Q: How does this starting antibody Fv sit on its target, an SH3 domain-containing protein from Streptomyces?

Target: MKIRRALATAAATAALAGGLTAAPATADTNAAAVTCNGWGTHTDVDDWDEVRWDIPRAYIRSGPYAECSSEYTLGSAALVDISCYVVNDYGRKWTYVVYHTQGYIFHGWVYDVNLTYGGSRRAC

Starting design: VH: QVQLVQSGAEVKKPGASVKVSCKASGYLYDDADFHWVRQAPGQGLEWMGRIQYYRPRTKYAPRLQDRVTMTRDTSTSTVYMELSSLRSEDTAVYYCARDENAIIAYWGQGTTVTVSS VL: DVVMTQSPLSLPVTLGQPASISCKSSQSLVDDEGDSYLNWFQQRPGQSPRRLIYEASKRDSGVPDRFSGSGSGTDFTLKISRVEAEDVGVYYCMQDLYDPNTFGQGTRLEIK

Backbone model:
Amino acid sequence: MKIRRALATAAATAALAGGLTAAPATADTNAAAVTCNGWGTHTDVDDWDEVRWDIPRAYIRSGPYAECSSEYTLGSAALVDISCYVVNDYGRKWTYVVYHTQGYIFHGWVYDVNLTYGGSRRAC
Amino acid sequence: QVQLVQSGAEVKKPGASVKVSCKASGYLYDDADFHWVRQAPGQGLEWMGRIQYYRPRTKYAPRLQDRVTMTRDTSTSTVYMELSSLRSEDTAVYYCARDENAIIAYWGQGTTVTVSS
Amino acid sequence: DVVMTQSPLSLPVTLGQPASISCKSSQSLVDDEGDSYLNWFQQRPGQSPRRLIYEASKRDSGVPDRFSGSGSGTDFTLKISRVEAEDVGVYYCMQDLYDPNTFGQGTRLEIK
């Protein structure tokens, strides 16, 4: 049984204790409805995408769910290297990205709706 | 420490243009956007626009878009804001600001622009 | 443009007492992943603005824990649990979900 974050309006249910909760759904709740680990690390990039210009930012998350913690915040139009995608238990497509900044590398899952070209076409 | 240092105060006549610079230094993880925000005497903050630093895309406030231009020079780590056709109501302190976590975080010291006859 | 309405605009507070500032937006500031696009800035007299709170409730580095942010959707609150002399200044909320980004009118906090 899975607790799904509403990607449209239900996020406004304040669930989101700290921006996430319908039944305390912060990454720290004891009864996490989603699994944020176990999806693998996929730094074998073979293409690129960008965060949509018409949104202010997108998140690189620890797992392919909006409930998973943000590892990094990408600005509008940020360029990312992409590896592969998964479809989560809600039927949502998430792409594994690698983002290289000065001196640091960030990687994790980005919701494909936030990517200009729809994310990776290669299934993990 | 991220620091933003702006060019000095300017006095201009109506109809002139002003170009304010903002030099960035220090470490930050991400590729940041820069914003310009102004504050007229005794007034609140007005967002003027932003420029993406590495691929220089801009978004301007609609009320200013005919008169404002933002540019950048990556070789000097500097962003610029130019406001043309100045009017007395453009008298303000002009701030540059830089993102952290894609949200305005670091502010320059401000540049006073005075427009008077 | 998203209109940001702060109340009160003037807030005299006795030292050591709590303060609360309301910010209301004309549109919801929550995206489809449930993240909030409401930020709080402090401007001390004669100084540049300083970020206090981002994403409605996250305290910026170096901001004392007496500052807290809350709210969602269109209604947001900044609270100071015990006002200190250094808290004098003007507080602004800002939304950054929509272009143009917009600020509230500001709330002047003073010690009475």

A: All structures and binding effects here are computed, not measured. Numbering is sequential along each chain, not by an antibody scheme. Light-chain Glu55 and Asp96 form salt bridges with target Arg57, while light-chain Glu33 and Asp35 pair with target Arg61. Heavy-chain CDR-H1 lies against an aromatic patch, CDR-H2 reaches target Glu50, and CDR-H3 rests on target Arg57.

Q: What comes of tyrosine in place of heavy-chain Arg57, in CDR-H2?

A: Predicted binding is reduced. The arginine only grazes target Glu50, Trp53 and Ala77, and the variant has no reliable pose, so contacts cannot explain the loss.

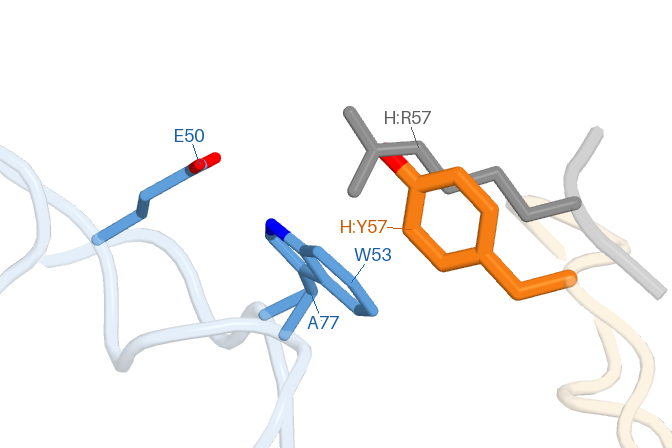
Tyrosine (orange) in place of heavy-chain Arg57 (gray), with target Glu50, Trp53 and Ala77 (blue). The close-ups each come from a single predicted structure, whose polar contacts are dashed; the text follows the consensus of the predictions, so the two can differ.

Q: And tyrosine in place of light-chain Glu33, in CDR-L1?

A: This is expected to be a weaker binder. Tyrosine keeps the packing against target Ala66 and Tyr111, but loses the salt bridge to target Arg61 and the hydrogen bond to target Asn114. The pose shifts, and heavy-chain Ala102 loses its backbone hydrogen bond to target Arg57. The negative charge probably matters here.

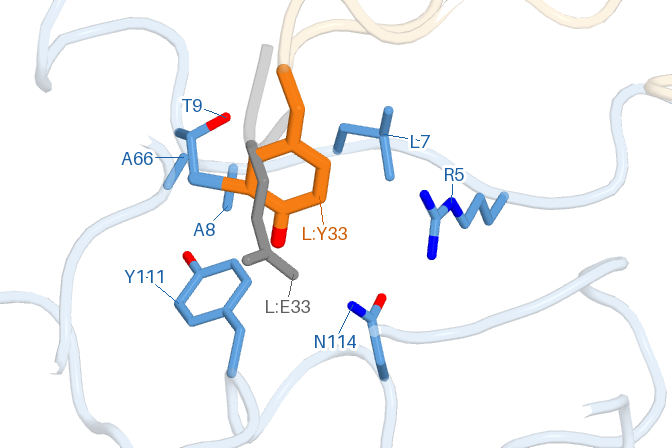
Tyrosine in place of light-chain Glu33, with target residues including Ala66, Tyr111 and Asn114.

Q: What about leucine in place of heavy-chain Ile103, with phenylalanine in place of light-chain Tyr37?

A: Predicted binding is greatly reduced. Ile103 in CDR-H3 and Tyr37 in CDR-L1 both lean on target Arg57, and the variant cannot be placed with confidence. Altered branching or the missing hydroxyl could be responsible.

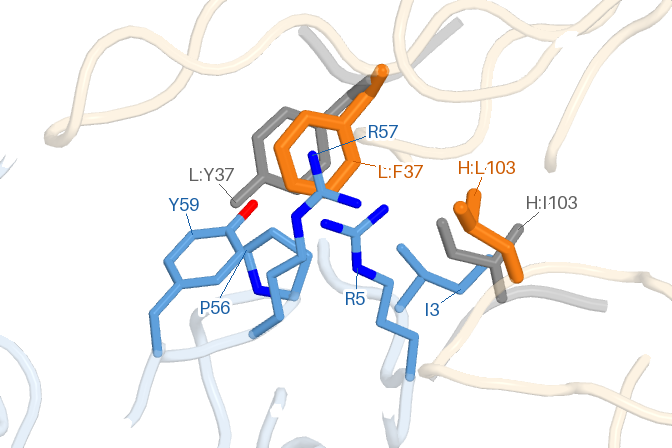
Leucine in place of heavy-chain Ile103 and phenylalanine in place of light-chain Tyr37, with target Pro56, Arg57 and Tyr59.

Q: How does valine in place of heavy-chain Asp31 fare alongside tyrosine in place of light-chain Asp96?

A: The result is expected to be a much weaker binder, with no dependable pose. In the current lead, Asp31 in CDR-H1 hydrogen-bonds to target Tyr99, and Asp96 in CDR-L3 pairs with target Arg57. Losing either carboxylate could account for it.

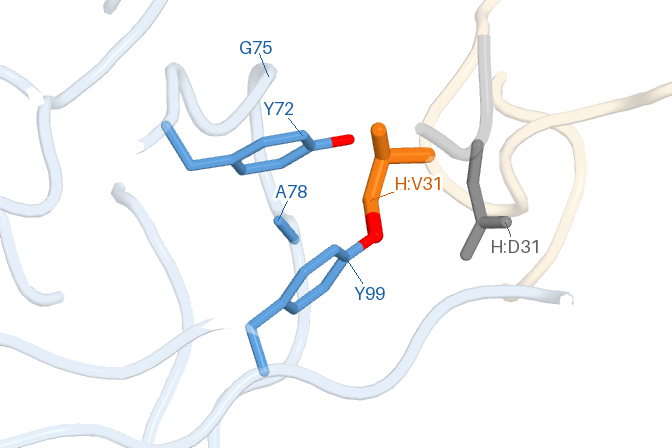
Valine in place of heavy-chain Asp31, with target Tyr72, Gly75, Ala78 and Tyr99.

Q: What if the step is glutamate in place of light-chain Asp96?

A: Predicted binding is sharply reduced, and the pose becomes uncertain. Glutamate keeps the charge but adds a methylene, which suggests that the site beside target Arg57 is sensitive to length.

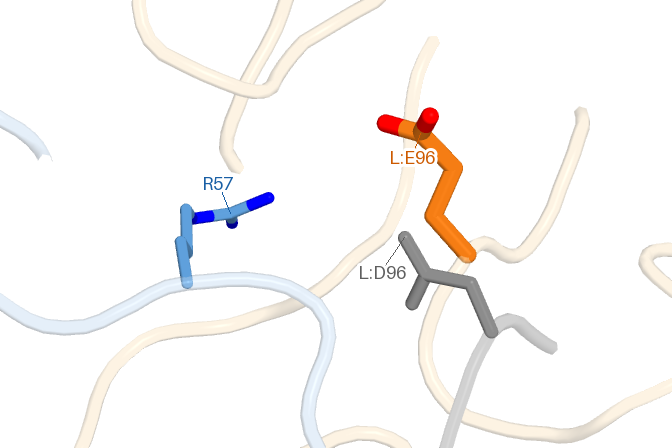
Glutamate in place of light-chain Asp96, with target Arg57.

Q: And phenylalanine in place of heavy-chain Arg57, with proline in place of heavy-chain Ala102?

A: Predicted binding is greatly reduced, and no clear pose emerges. Ala102 touches target Arg57 and makes a backbone hydrogen bond to it. Proline restricts the backbone and lacks an amide hydrogen, so it may distort CDR-H3, though phenylalanine could also contribute.

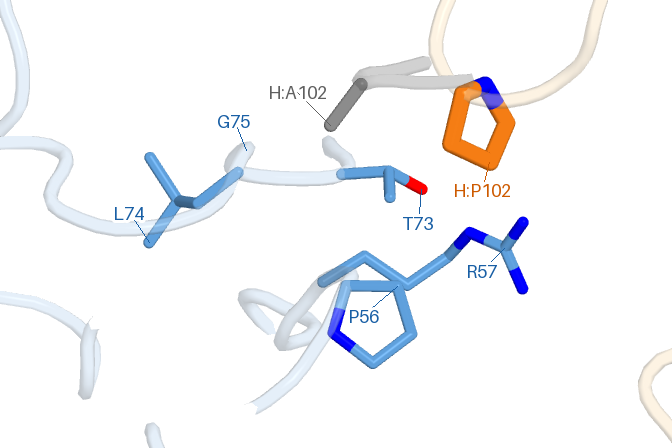
Proline in place of heavy-chain Ala102, with target Pro56, Arg57 and Thr73.

Q: What does tyrosine in place of heavy-chain Arg57 do together with glutamate in place of light-chain Ser36?

A: Predicted binding is essentially unchanged, so the starting design remains the current lead. In a shifted pose, tyrosine rests on target Ala77. The CDR-L1 glutamate, like serine, only brushes target Arg57. It seems to offset the cost of tyrosine alone, but its contacts do not show how.

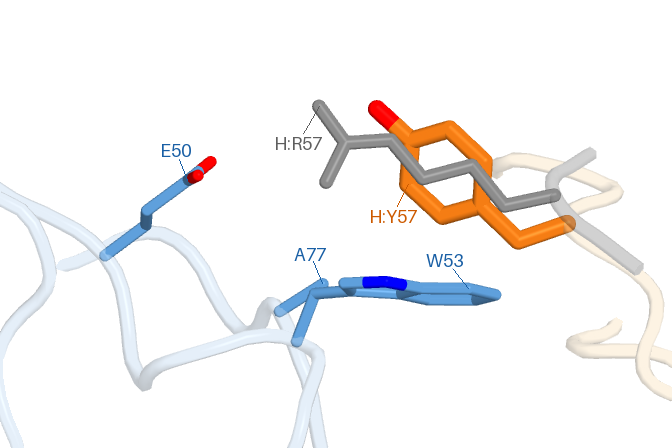
Tyrosine in place of heavy-chain Arg57, with target Glu50, Trp53 and Ala77.

Q: How about methionine in place of light-chain Asp32, plus glutamate in place of light-chain Asp96?

A: This is expected to be a far weaker binder, and its pose is unresolved. Asp32 in CDR-L1 has no lasting target contact to lose. The glutamate is damaging by itself, and methionine does not rescue it.

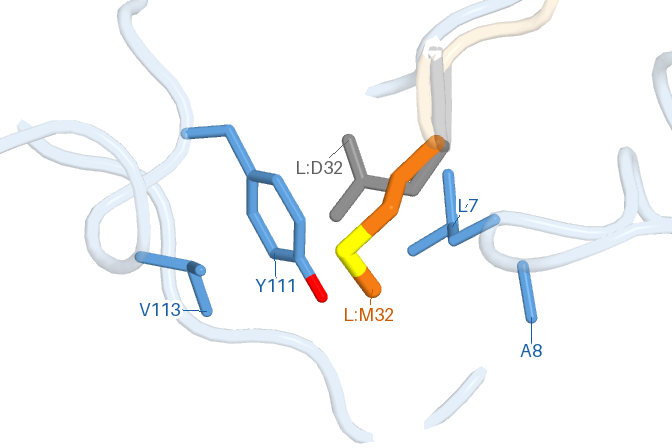
Methionine in place of light-chain Asp32, overlaid on the earlier pose, with target Tyr111 and Val113.

Q: What happens with leucine in place of heavy-chain Arg57?

A: Predicted binding is improved, and this becomes the current lead. Leucine settles against target Trp53, which arginine only skims. A compact aliphatic group may suit that indole better than a charged chain or a tyrosine ring. As the pose shifts, heavy-chain Asp30 gains a hydrogen bond to target Thr101, and heavy-chain Asp31 adds others to target Gly75 and Tyr99, all involving backbone atoms. Heavy-chain Ala102 loses its bond to target Arg57.

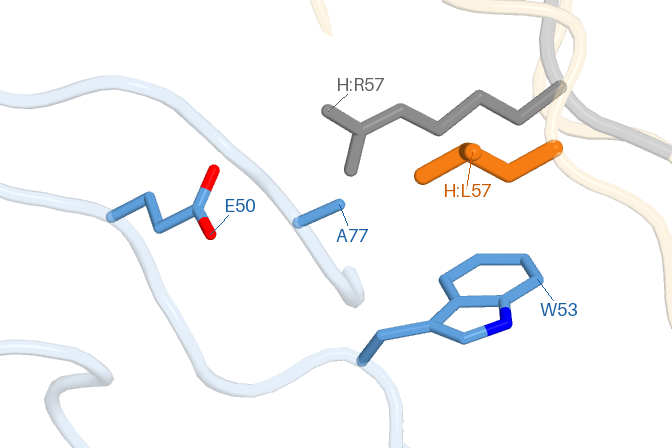
Leucine in place of heavy-chain Arg57, with target Glu50, Trp53 and Ala77.

Q: And glycine in place of heavy-chain Pro56, with glutamate in place of light-chain Asp35?

A: This is expected to be a much stronger binder, and both mutations carry forward. The CDR-L1 glutamate keeps aspartate's contacts with target Tyr59 and Arg61, while neither proline nor glycine in CDR-H2 steadily touches the target. Heavy-chain Tyr29 gains packing against target Tyr72 and heavy-chain Ala102 recovers its hydrogen bond, although light-chain Glu55 loses packing against target Tyr59. Longer reach or a freer loop may help, but this step cannot separate them.

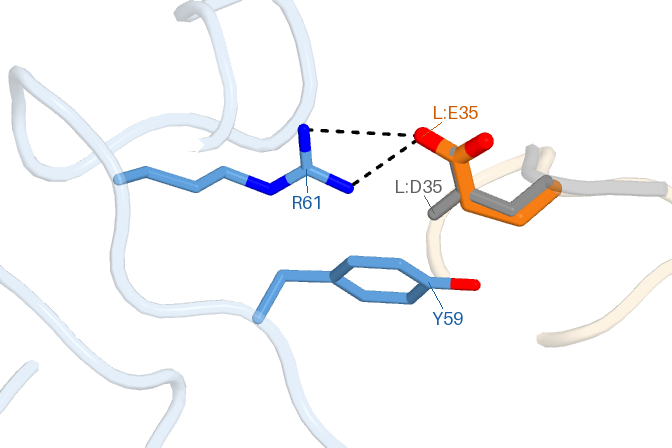
Glutamate in place of light-chain Asp35, with target Tyr59 and Arg61.

Q: What about valine in place of both heavy-chain Arg50 and Lys59?

A: Predicted binding is reduced. Both long CDR-H2 side chains lie against target Trp53, and valines are probably too short to do so. The pose moves, leaving Val50 without a steady partner and Val59 against target Lys2. Gains elsewhere, including a hydrogen bond from heavy-chain Gln52 to the backbone of target Ser76, apparently do not compensate.

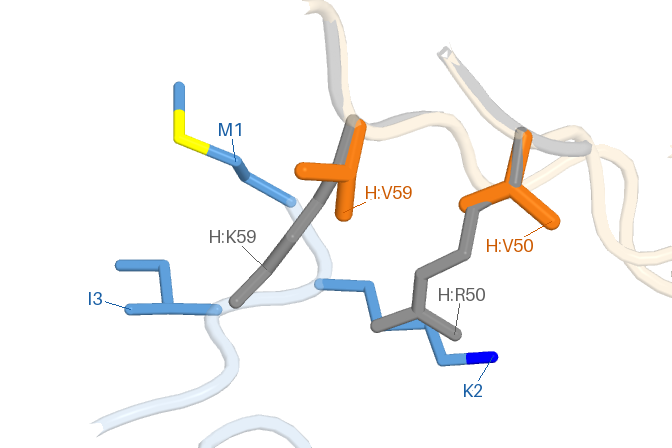
Valines in place of heavy-chain Arg50 and Lys59, with the old binder overlaid on the new pose and target Met1, Lys2 and Ile3.

Q: How does tyrosine in place of heavy-chain Asn101 fare with tryptophan in place of light-chain Tyr37?

A: Predicted binding is greatly reduced. In CDR-H3, asparagine grazes target Arg57 and Thr73, and tyrosine only the latter. Tryptophan keeps the packing against target Pro56 and Arg57 and adds target Tyr59. However, the pose shifts, and the heavy chain loses contacts with target Trp53, Tyr72 and Tyr104. Extra bulk at either position may displace it.

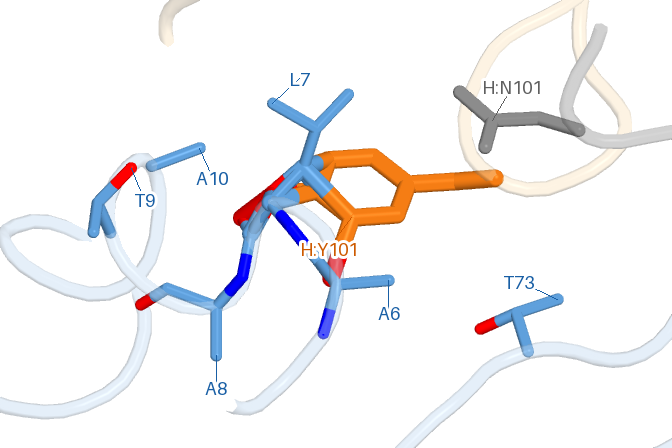
Tyrosine in place of heavy-chain Asn101, with target Ala6 through Ala10 and Thr73.

Q: What does glutamate in place of light-chain Asp96 do in the current lead?

A: It is expected to give a weaker binder. The salt bridge to target Arg57 survives, but light-chain Leu97 comes off target Pro56, and heavy-chain Tyr29 and Asp31 lose packing against target Tyr104 and Tyr72, respectively. Accommodating the longer acid seems to cost contacts elsewhere.

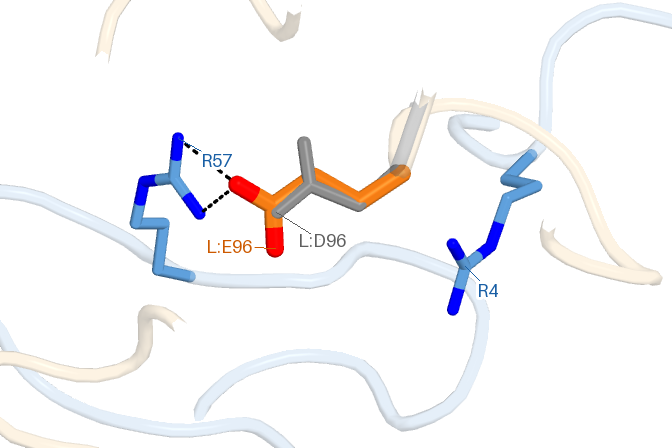
Glutamate in place of light-chain Asp96, with the old binder overlaid on the new pose and target Arg4 and Arg57.

Q: And glutamine in place of both heavy-chain Asp33 and light-chain Tyr37?

A: Predicted binding is improved, making this the current lead. In CDR-H1, glutamine turns a glancing contact with target Ser76 into a hydrogen bond to its backbone. The light-chain glutamine trades ring packing for hydrogen bonds to target Arg57 and Tyr59. Light-chain Glu55 loses its salt bridge but regains packing against target Tyr59, and light-chain Asp32 meets target Tyr111. Amides both donate and accept hydrogen bonds, which may suit these sites, though neither mutation is tested alone.

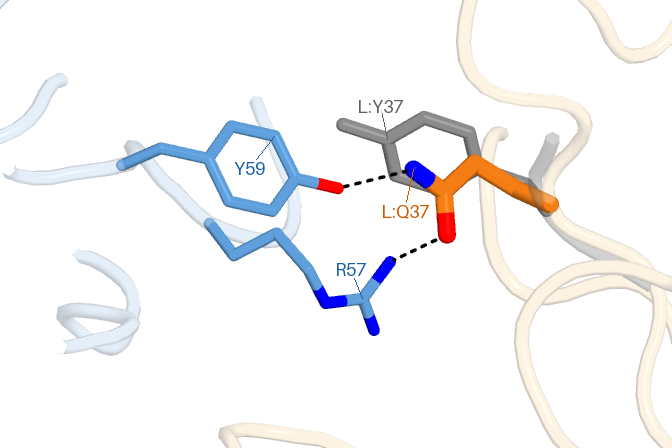
Glutamine in place of light-chain Tyr37, with the old binder overlaid on the new pose and target Arg57 and Tyr59.

Q: What comes of aspartate in place of heavy-chain Thr58?

A: Predicted binding is reduced. Either CDR-H2 residue hardly reaches target Trp53, while heavy-chain Tyr29 loses contact with target Gln102. The local contacts leave this unexplained.

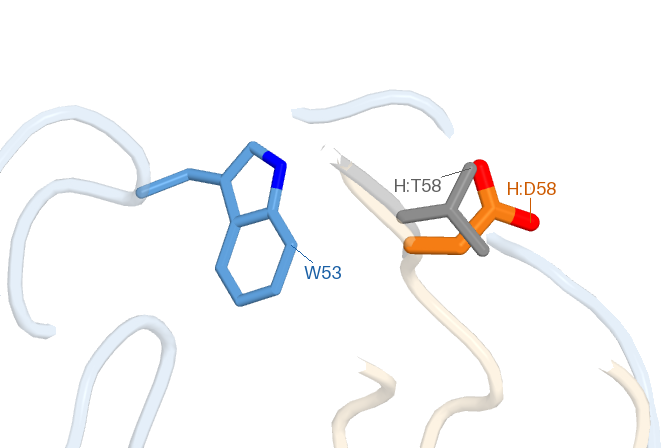
Aspartate in place of heavy-chain Thr58, with target Trp53.

Q: Where does that leave the design?

A: The best design carries heavy-chain Gln33, Gly56 and Leu57 with light-chain Glu35 and Gln37. It is expected to be a much stronger binder than the start, and its modelled interface is confident.

Final design: VH: QVQLVQSGAEVKKPGASVKVSCKASGYLYDDAQFHWVRQAPGQGLEWMGRIQYYRGLTKYAPRLQDRVTMTRDTSTSTVYMELSSLRSEDTAVYYCARDENAIIAYWGQGTTVTVSS VL: DVVMTQSPLSLPVTLGQPASISCKSSQSLVDDEGESQLNWFQQRPGQSPRRLIYEASKRDSGVPDRFSGSGSGTDFTLKISRVEAEDVGVYYCMQDLYDPNTFGQGTRLEIK

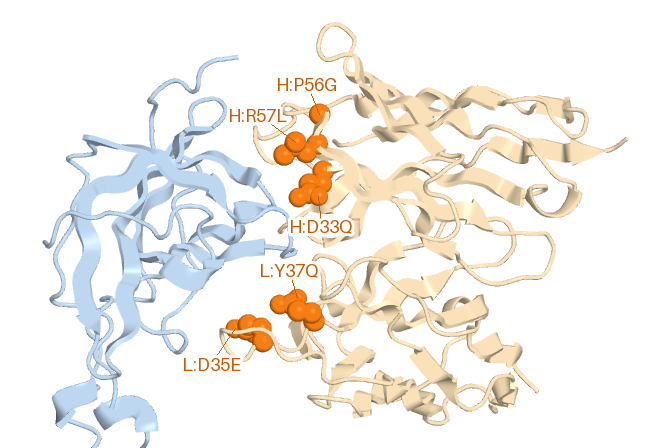
The final complex, with the target pale blue, the binder pale orange and the mutated side chains as orange spheres.

Q: What does this target want from a binder?

A: The predictions favor light-chain acids facing the target's arginines: Glu33 and Glu35 for target Arg61, and the short Asp96 for target Arg57. That arginine also meets light-chain Gln37 and heavy-chain Ala102 and Ile103.

Around target Trp53, they favor heavy-chain Leu57 alongside the long heavy-chain Arg50 and Lys59. Heavy-chain Tyr29, Asp30 and Asp31 supply a ring and hydrogen bonds for the patch around target Tyr72, Tyr99 and Thr101, while heavy-chain Gln33 offers an amide to target Ser76. The glutamines are supported only as a pair, as are heavy-chain Gly56 and light-chain Glu35.

The predictions argue against lengthening light-chain Asp96, replacing light-chain Glu33 with a ring, shortening heavy-chain Arg50 and Lys59 together, or putting aspartate in place of heavy-chain Thr58. CDR-H3 mutations and other aromatics at light-chain position 37 also fare poorly, though they appear only in combinations.